Side-chain substitutions in an antibody Fv directed at ribosomal protein L33

The target is bacterial 50S ribosomal protein L33: MIEFYDVKSRSKVKVPEANIVKKKTTRKTKSGATQTRYQFVAEYNGMKLFKFINEETFNKATDIKEGK

The starting binder is an antibody Fv: VH: QVQLVESGGGVVRPGRSLRLSCAASGFTFSSYAMNWVRQAPGKGLEWVAYIWYDGSTKYYRDSVKGRFTISRDDSKNTLYLQMNSLRTEDTAVYYCAREYHRYDSDGINHLKFDVWGLGTTVTVSS VL: DIVMTQSPLSLSVTPGEPASISCRSSQSVQFDEDNTFLDWYLQKPGHSPQLLIYLASRRASGVPDRFSGSGSGTEYTLKISRVEAEDVGVYYCMQLFEFPFTFGQGTKLEIK

Modelled complex:
Amino acid sequence: MIEFYDVKSRSKVKVPEANIVKKKTTRKTKSGATQTRYQFVAEYNGMKLFKFINEETFNKATDIKEGK
Amino acid sequence: QVQLVESGGGVVRPGRSLRLSCAASGFTFSSYAMNWVRQAPGKGLEWVAYIWYDGSTKYYRDSVKGRFTISRDDSKNTLYLQMNSLRTEDTAVYYCAREYHRYDSDGINHLKFDVWGLGTTVTVSS
Amino acid sequence: DIVMTQSPLSLSVTPGEPASISCRSSQSVQFDEDNTFLDWYLQKPGHSPQLLIYLASRRASGVPDRFSGSGSGTEYTLKISRVEAEDVGVYYCMQLFEFPFTFGQGTKLEIK
């Protein structure tokens, strides 16, 4: 179970890992540096929920499917 | 242009009812959560009630629970606040506020009250 | 309920000088480093509130860049780099992290 924030109810909710994918994205900052962002993405009550994670957590989450 | 206009305020005695309306224009009303916020004379802002964009979820401040009902009619682009059993402490200017919420491409929740109405005045006095 | 406490409650500023308003929450209003549900509003005399800052640090559309927000956890700051006459009014912080949504008491900004 991983904790996410649900904006509709303004509450923390727990989602099973089977309903979660992990995701890595890359963007440029205002200064032109490259920033890599890591997330868990969950399906919950017909909505997608997002949670930022660090690289260590992303790499250790071997049981969570990587998404696009 | 994006606009919210409240109406239905007035002067009433304690125990009476009023229904406030908030007419929305210039945006897709059914895509936004909505809030009521009030301000008593000479006082600060106080959140009153919330309704999710599909009407499925509503919340109220404790002091109005059981007396006030928030609702929406998306076919009329209108938000409502039914105020029953009014008390003198309900005297305030009532604003409706559009709650913007979007996940961006990075998954950040952009969450804000980005559009406010002009306000409608409710006075509860004997 | 999350209590929002603003400081100062009143501020008198010479035009062209900076101003700083703090907002403290009784508990965190932040889910993670990028999701901080803290807004700043300005209510000009005789008007409805208008959004200045959301997510603690992001300027709303049309807000001049002399307004900036910062902070994390339970401590937040609104800064105006150079106060102008049009900036007079009452500034409110608000948390929208959990119900009930709550505002600070307001900070009245005046021109000296």
């Amino acid at each position: 179970m991983i904790e996410f924030y649900d904006v509709k109810s303004r509450s923390k909710v727990k989602v099973p890992e089977a309903n979660i994918v992990k995701k890595k994205t890359t963007r440029k900052t205002k200064s032109g540096a490259t920033q890599t962002r890591y997330q868990f993405v969950a399906e919950y009550n017909g909505m997608k929920l997002f949670k930022f994670i660090n690289e260590e957590t992303f790499n250790k989450a071997t049981d969570i499917k990587e998404g696009k | 242009q994006v606009q919210l206009v409240e109406s239905g305020g007035g002067v009433v005695r304690p125990g009476r009812s009023l229904r406030l309306s908030c007419a929305a224009s210039g945006f897709t009303f059914s895509s936004y959560a909505m809030n009521w916020v009030r301000q008593a004379p000479g006082k600060g802002l106080e959140w009153v009630a919330y309704i999710w964009y599909d009407g499925s979820t509503k919340y109220y401040r404790d002091s109005v629970k059981g007396r006030f009902t928030i609702s929406r009619d998306d076919s009329k682009n209108t938000l409502y606040l039914q105020m029953n059993s009014l008390r003198t402490e309900d005297t305030a200017v009532y604003y409706c506020a559009r709650e913007y919420h979007r996940y961006d491409s990075d998954g950040i929740n952009h969450l804000k009250f980005d559009v406010w109405g002009l306000g409608t005045t409710v006075t509860v006095s004997s | 309920d999350i209590v929002m406490t603003q400081s100062p409650l009143s501020l008198s500023v010479t035009p062209g000088e900076p101003a700083s308003i703090s907002c403290r929450s009784s508990q965190s209003v932040q889910f993670d480093e990028d999701n901080t549900f803290l807004d700043w509003y300005l209510q000009k005399p005789g008007h409805s509130p208008q959004l200045l800052i959301y997510l603690a640090s992001r300027r709303a559309s049309g807000v001049p860049d002399r307004f900036s927000g910062s902070g994390s956890g339970t401590e937040y700051t609104l800064k105006i780099s150079r106060v102008e006459a049009e900036d007079v009014g009452v500034y409110y912080c608000m948390q929208l992290f959990e119900f009930p949504f709550t505002f600070g008491q307001g900070t009245k900004l005046e021109i000296k």

The site consists mostly of strands. On the target, it offers the nonpolar and aromatic side chains of Y5, L49, F50 and F52, a loop running from V7 to S9, and basic residues that include K8, R10, K12, R27, R37 and K51. Binder residues are marked VH or VL, and numbering is sequential along each chain rather than by an antibody scheme.

Every structure and binding outcome here is a prediction from a modeled interface, not a measurement. Each candidate is built on the running best, initially the starting Fv, and compared with it.

The binder carrying VL L96M, in CDR-L3, is predicted to roughly match the running best in binding the target. Leucine and methionine both hydrogen bond to target R10 through the backbone, which may explain why the side chain can change. VH Y59 also comes against target S9, with no evident benefit, and the starting design stays.

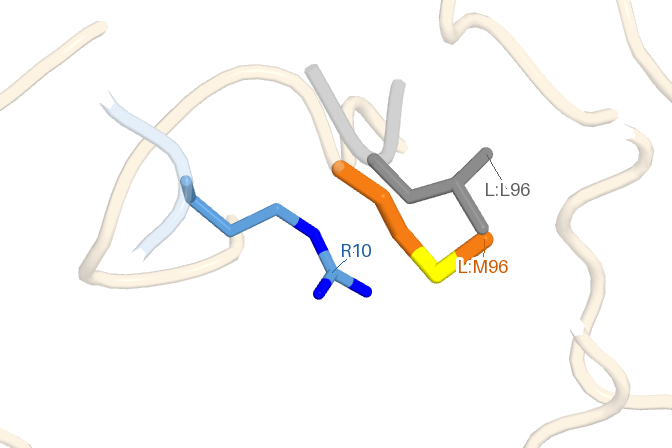
VL L96M near target R10, with the old side chain gray, the new one orange and the target blue. In every panel, a dashed line is a polar contact in that particular model; the text follows the consensus of the predictions, so the two can differ.

In terms of predicted binding, VH N109L in CDR-H3 is an improvement over the running best. Asparagine rests against target V7, while leucine reaches both V7 and Y5. A nonpolar side chain probably suits this patch better than an amide, which is costly to remove from water. Elsewhere, VH Y59 meets target S9 and VH H101 eases away from V7. The substitution is carried forward.

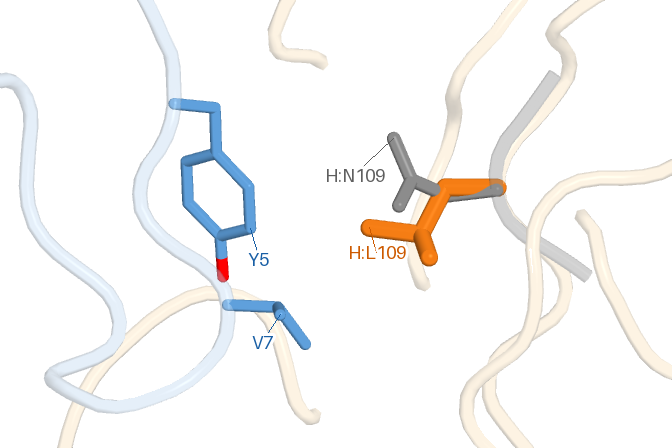
VH N109L beside target Y5 and V7.

With VH Y59Q in CDR-H2, the modeled complex appears about as stable as the running best. Tyrosine lies against target S9, whereas glutamine finds no lasting contact. The contact with serine therefore seems to contribute little. Tyrosine is retained.

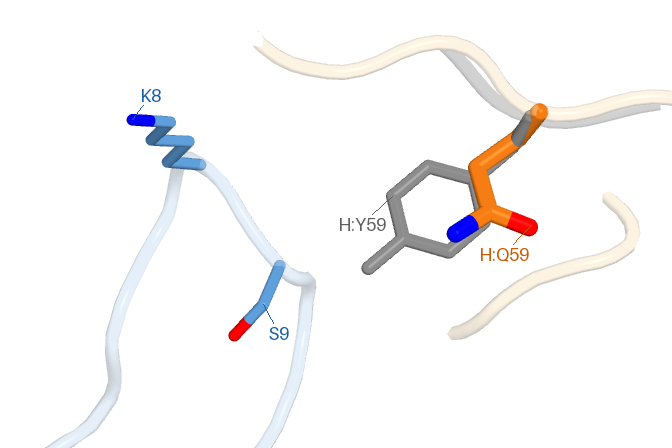
VH Y59Q near target K8 and S9.

Carrying VH W52F in CDR-H2 and VL F99M in CDR-L3, the binder forms a weaker predicted interaction than the running best. The new phenylalanine keeps tryptophan's contacts with target V7 and K8 and adds M47, while the methionine keeps target R10 but loses S9. VL F31 gains target E3 and VH H101 regains V7, but VH L111 leaves V7 and VL L96 loses its backbone hydrogen bond to R10. The fit around the target loop may be poorer, though neither substitution can be blamed alone. Both are dropped.

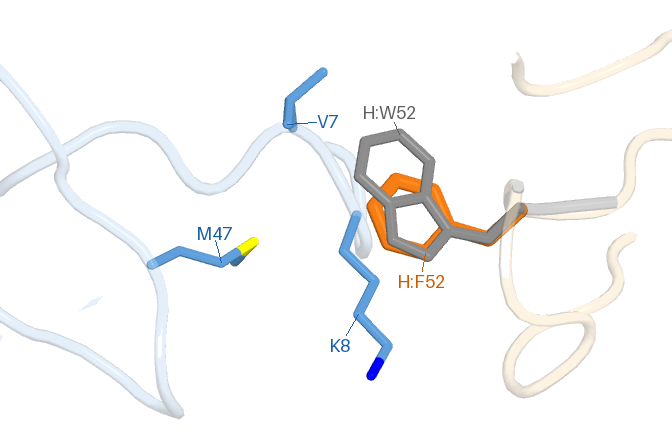
VH W52F with target V7, K8 and M47.

Applied to the running best, VH L111R in CDR-H3 is predicted to strongly disfavor binding. Leucine sits against target V7 and R10, and with arginine the binder cannot be placed reliably, so its new contacts are unknown. A positive charge plausibly fares badly between a nonpolar valine and another arginine. Leucine stays.

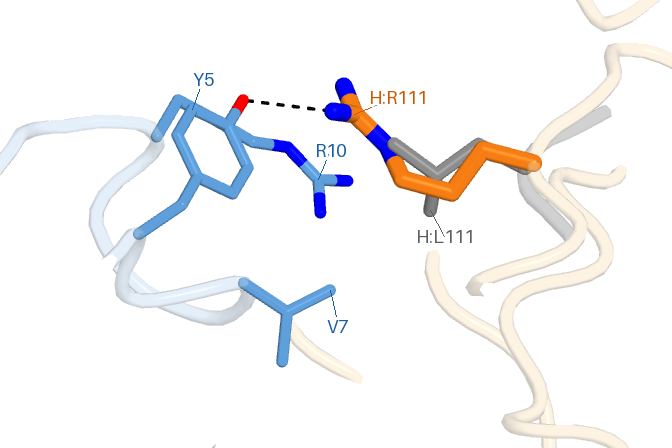
VH L111R with target Y5, V7 and R10.

Judged against the running best, VH S56T in CDR-H2 confers essentially no change in computed binding. Both side chains carry a hydroxyl, and both hydrogen bond to target K8. The salt bridge between VL D34 and target R37 disappears without apparent cost. Serine is kept.

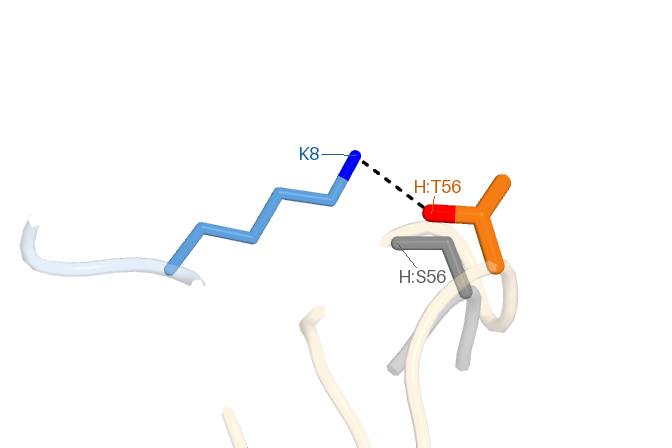
VH S56T beside target K8.

The candidate combining VH E99W in CDR-H3 with VL N35L in CDR-L1 is predicted to fall far short of the running best. The glutamate forms a salt bridge with target R10, while the asparagine only grazes target F52. No dependable arrangement emerges for the altered complex. Exchanging the arginine's charge partner for a bulky ring is the likelier cause, but the two effects are not separated, and the pair is set aside.

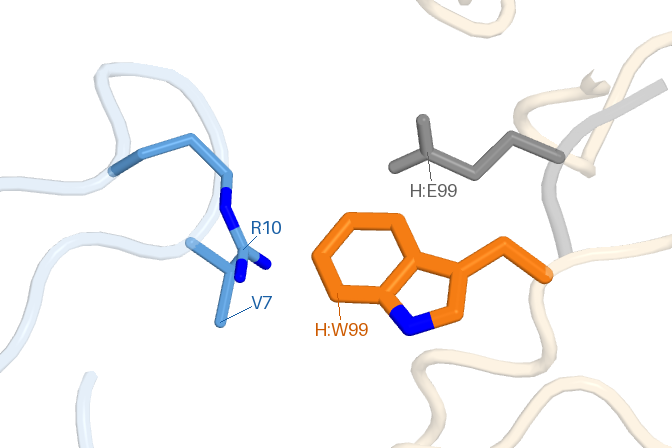
VH E99W with target V7 and R10.

For modeled binding, VL D34P in CDR-L1 is a step forward from the running best. Aspartate lies against target F52 and pairs with R37, whereas proline keeps only the F52 contact. The contacts alone do not explain the gain. Proline may hold the binder's loop in a suitable shape, and a salt bridge can be worth little when water competes for both charges. This candidate becomes the running best.

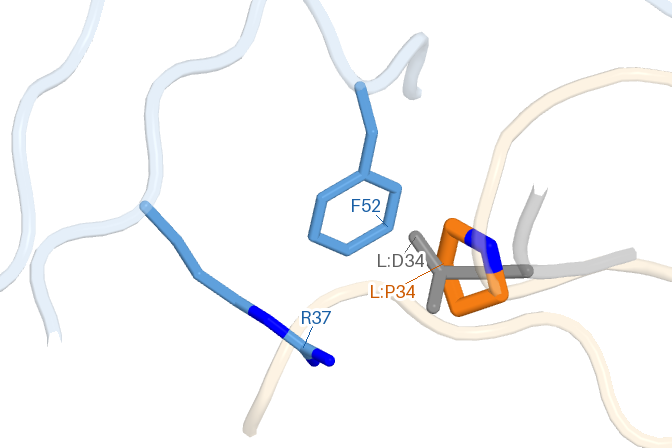
VL D34P beside target R37 and F52.

Carrying VH Y53K in CDR-H2, the complex appears about as stable as the running best in the prediction. Neither side chain holds a contact with the target, which probably accounts for the tolerance. VH H101 settles back against target V7, and the running best is unchanged.

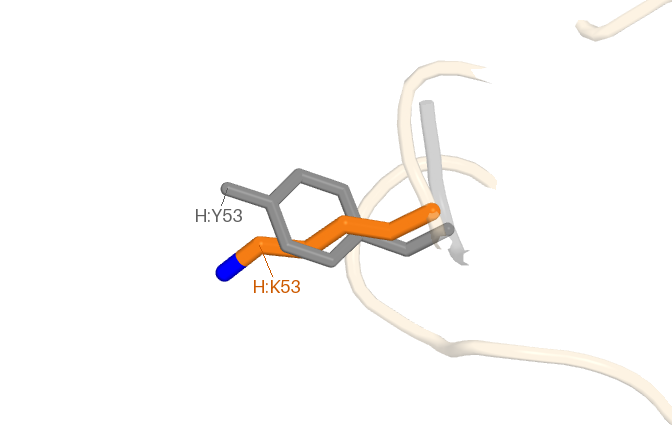
VH Y53K, with no target residue close enough to be drawn.

With VL F99D in CDR-L3, the binder forms an interaction predicted to be on a par with that of the running best. Phenylalanine covers target S9 and R10, while aspartate only brushes R10 and forms no salt bridge. VH H101 again meets target V7. The ring is retained but seems dispensable, which hints that VH W52F mattered more than VL F99M in their shared loss.

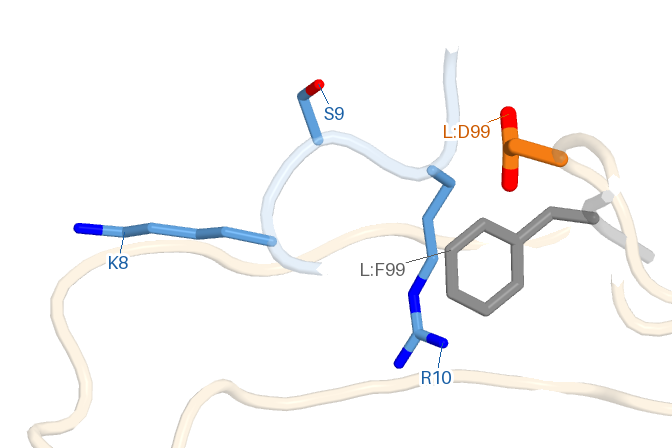
VL F99D near target K8, S9 and R10.

Applied together to the running best, VH H101N in CDR-H3 and VL N35S in CDR-L1 favor predicted binding. VH position 101 has only a glancing contact with target V7 before and after, and VL position 35 gives up its faint contact with target F52. These small shifts do not explain the gain, and neither substitution can take the credit alone. Both are carried forward.

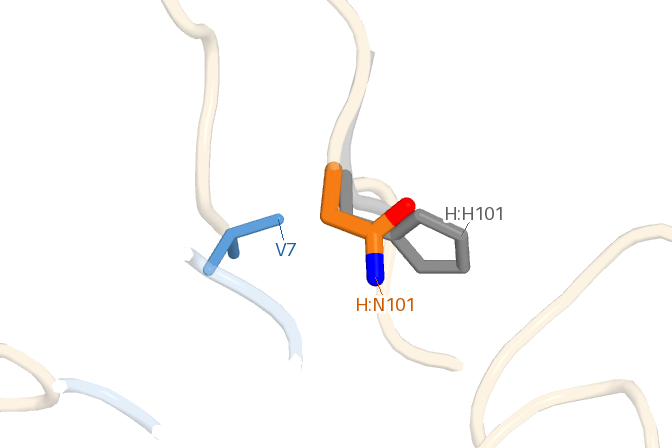
VH H101N near target V7.

Against the new running best, VH T57Y in CDR-H2 confers no clear change in expected binding. Threonine touches target K8, tyrosine extends to S9 as well, and VH Y50 gains a hydrogen bond to target R10. As with VH Y59, covering target S9 seems to bring little. Threonine stays.

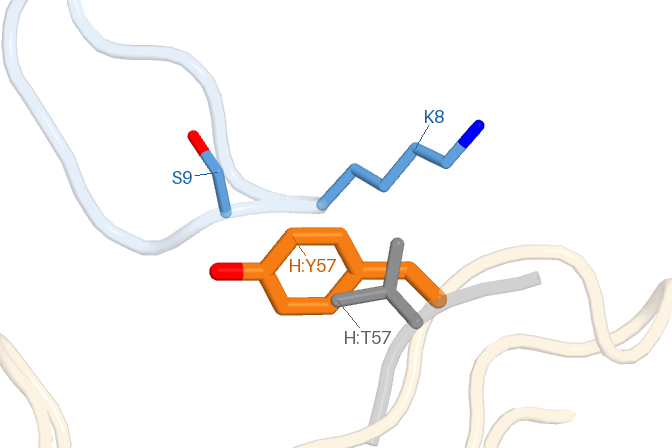
VH T57Y beside target K8 and S9.

The binder carrying VL D32F, in CDR-L1, underperforms the running best in predicted binding. Aspartate both rests against target F52 and hydrogen bonds to its backbone. Phenylalanine has no side-chain acceptor for such a bond and scarcely reaches F52, so a specific polar contact is apparently lost with no ring stacking in return. It is not adopted.

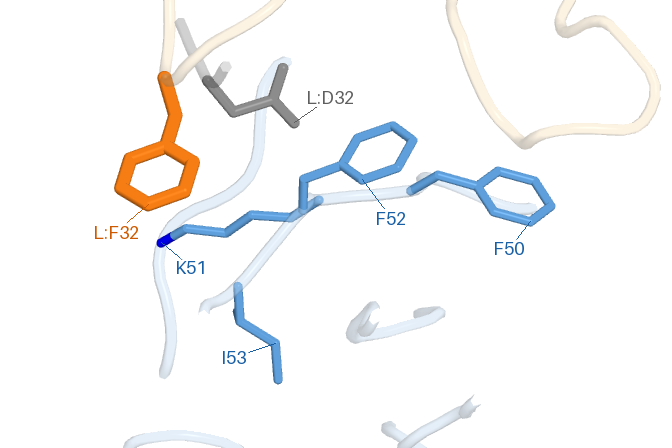
VL D32F with target F50, K51, F52 and I53.

In computed binding, VL D32E is a step backward from the running best. Glutamate forms a salt bridge with target K51, but gives up the F52 contacts and brings its charge close to the acidic target E3. VL F31 also exchanges target K51 for E3. Taken with the phenylalanine result, this suggests that the position needs a hydrogen bond acceptor of aspartate's length, and aspartate remains.

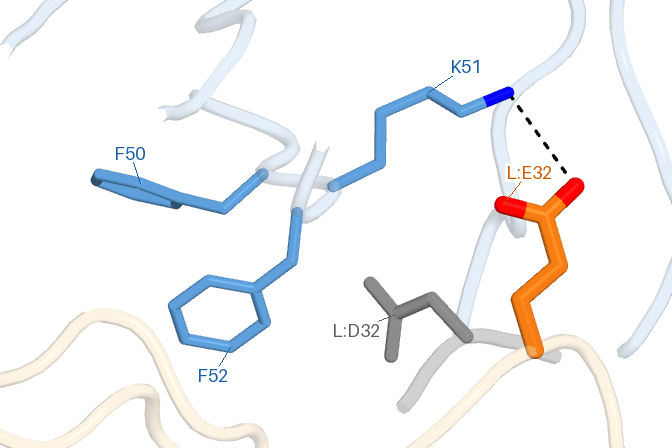
VL D32E with target F50, K51 and F52.

With VH E99F and VH Y103G, both in CDR-H3, the modeled complex appears far less stable than the running best. One substitution removes the salt bridge to target R10, and the other removes a ring lying on target L49 and F50, perhaps also loosening the binder's loop. The resulting geometry is too uncertain to read, and the loss cannot be divided between them. Neither is kept.

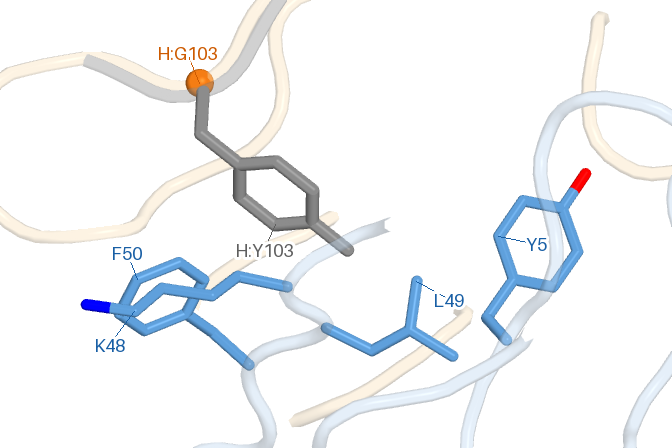
VH Y103G, laid onto the earlier design's pose, with target Y5, K48, L49 and F50.

Carrying VL F37L in CDR-L1, the binder forms an interaction expected to be weaker than that of the running best. Both residues touch target Y5, but with leucine present VH L111 loses its contact with target V7. The larger, flat ring may fit the tyrosine better and support the packing nearby. Phenylalanine is retained.

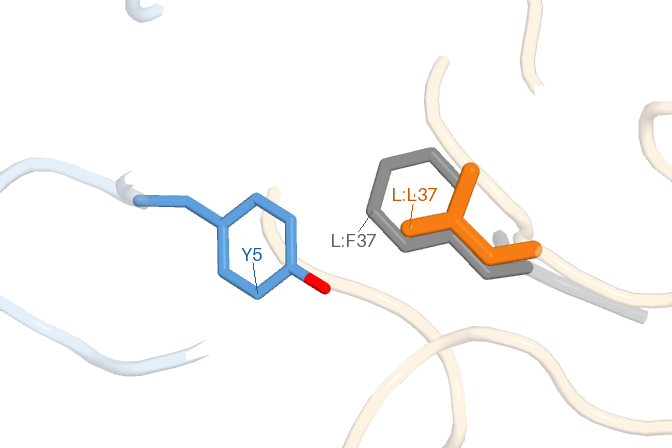
VL F37L beside target Y5.

Introduced into the running best, VH E99W in CDR-H3 and VL F101D in CDR-L3 disfavor binding in the model. Tryptophan lies against target V7 and R10, and aspartate replaces phenylalanine's packing against R10 with a salt bridge. Meanwhile, VH W52 loses target V7, and VH L111 loses both V7 and R10. The arginine still has an acidic partner, but this apparently fails to make up for the disturbed packing around it. The pair is dropped, with each substitution's share unresolved.

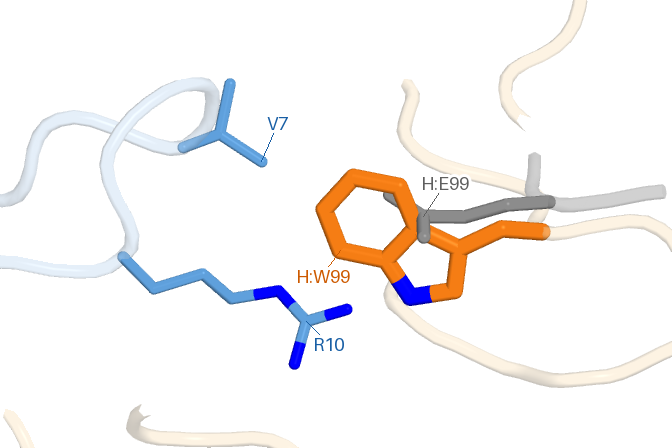
VH E99W beside target V7 and R10.

Judged against the running best, VL E98R in CDR-L3 leaves predicted binding about the same. Glutamate only skims target Y5 and R10, and arginine sits near the like charge of target K12. Water may screen that repulsion at so loosely engaged a position. Glutamate stays.

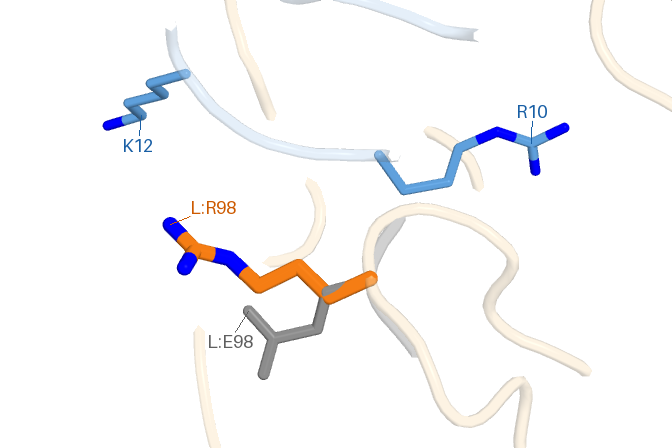
VL E98R near target R10 and K12.

The best design overall carries VH H101N, VH N109L, VL D34P and VL N35S, and is predicted to bind far better than the start: VH: QVQLVESGGGVVRPGRSLRLSCAASGFTFSSYAMNWVRQAPGKGLEWVAYIWYDGSTKYYRDSVKGRFTISRDDSKNTLYLQMNSLRTEDTAVYYCAREYNRYDSDGILHLKFDVWGLGTTVTVSS VL: DIVMTQSPLSLSVTPGEPASISCRSSQSVQFDEPSTFLDWYLQKPGHSPQLLIYLASRRASGVPDRFSGSGSGTEYTLKISRVEAEDVGVYYCMQLFEFPFTFGQGTKLEIK

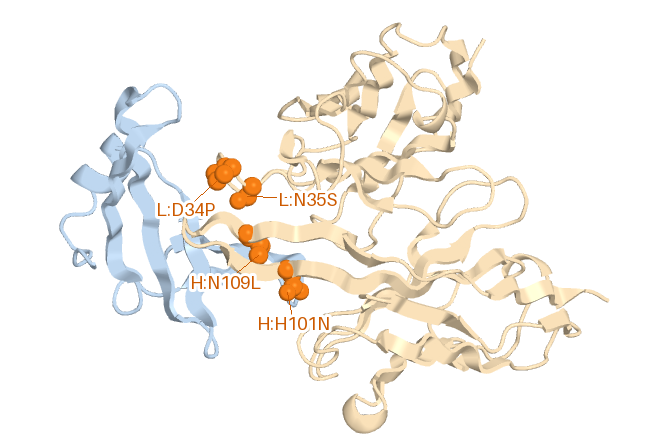
The whole final complex, with the target pale blue, the binder pale orange and side chains that differ from the start as orange spheres.

The predictions favor a binder that covers target Y5 and V7 with nonpolar side chains, namely leucines at VH 109 and 111 and aromatic rings at VL 37 and VH 52, the latter probably tryptophan. They favor an acid at VH 99 to pair with target R10, with VL F101 packed against the same arginine. Near target F52, they prefer a short aspartate at VL 32 and proline at VL 34. VH N101 and VL S35 are favored as a pair, for reasons the contacts leave open.

The best design also keeps VH Y103 on target L49 and F50, VH D106 paired with target R27, and a hydroxyl at VH 56 for target K8, although their separate contributions are untested. The models argue against a positive charge at VH 111, a longer or aromatic side chain at VL 32, leucine at VL 37 and, from paired substitutions only, a bulky ring at VH 99. Extra contact with target S9 brings no predicted gain, and a new salt bridge is not favored when it comes at the expense of close packing or a backbone hydrogen bond.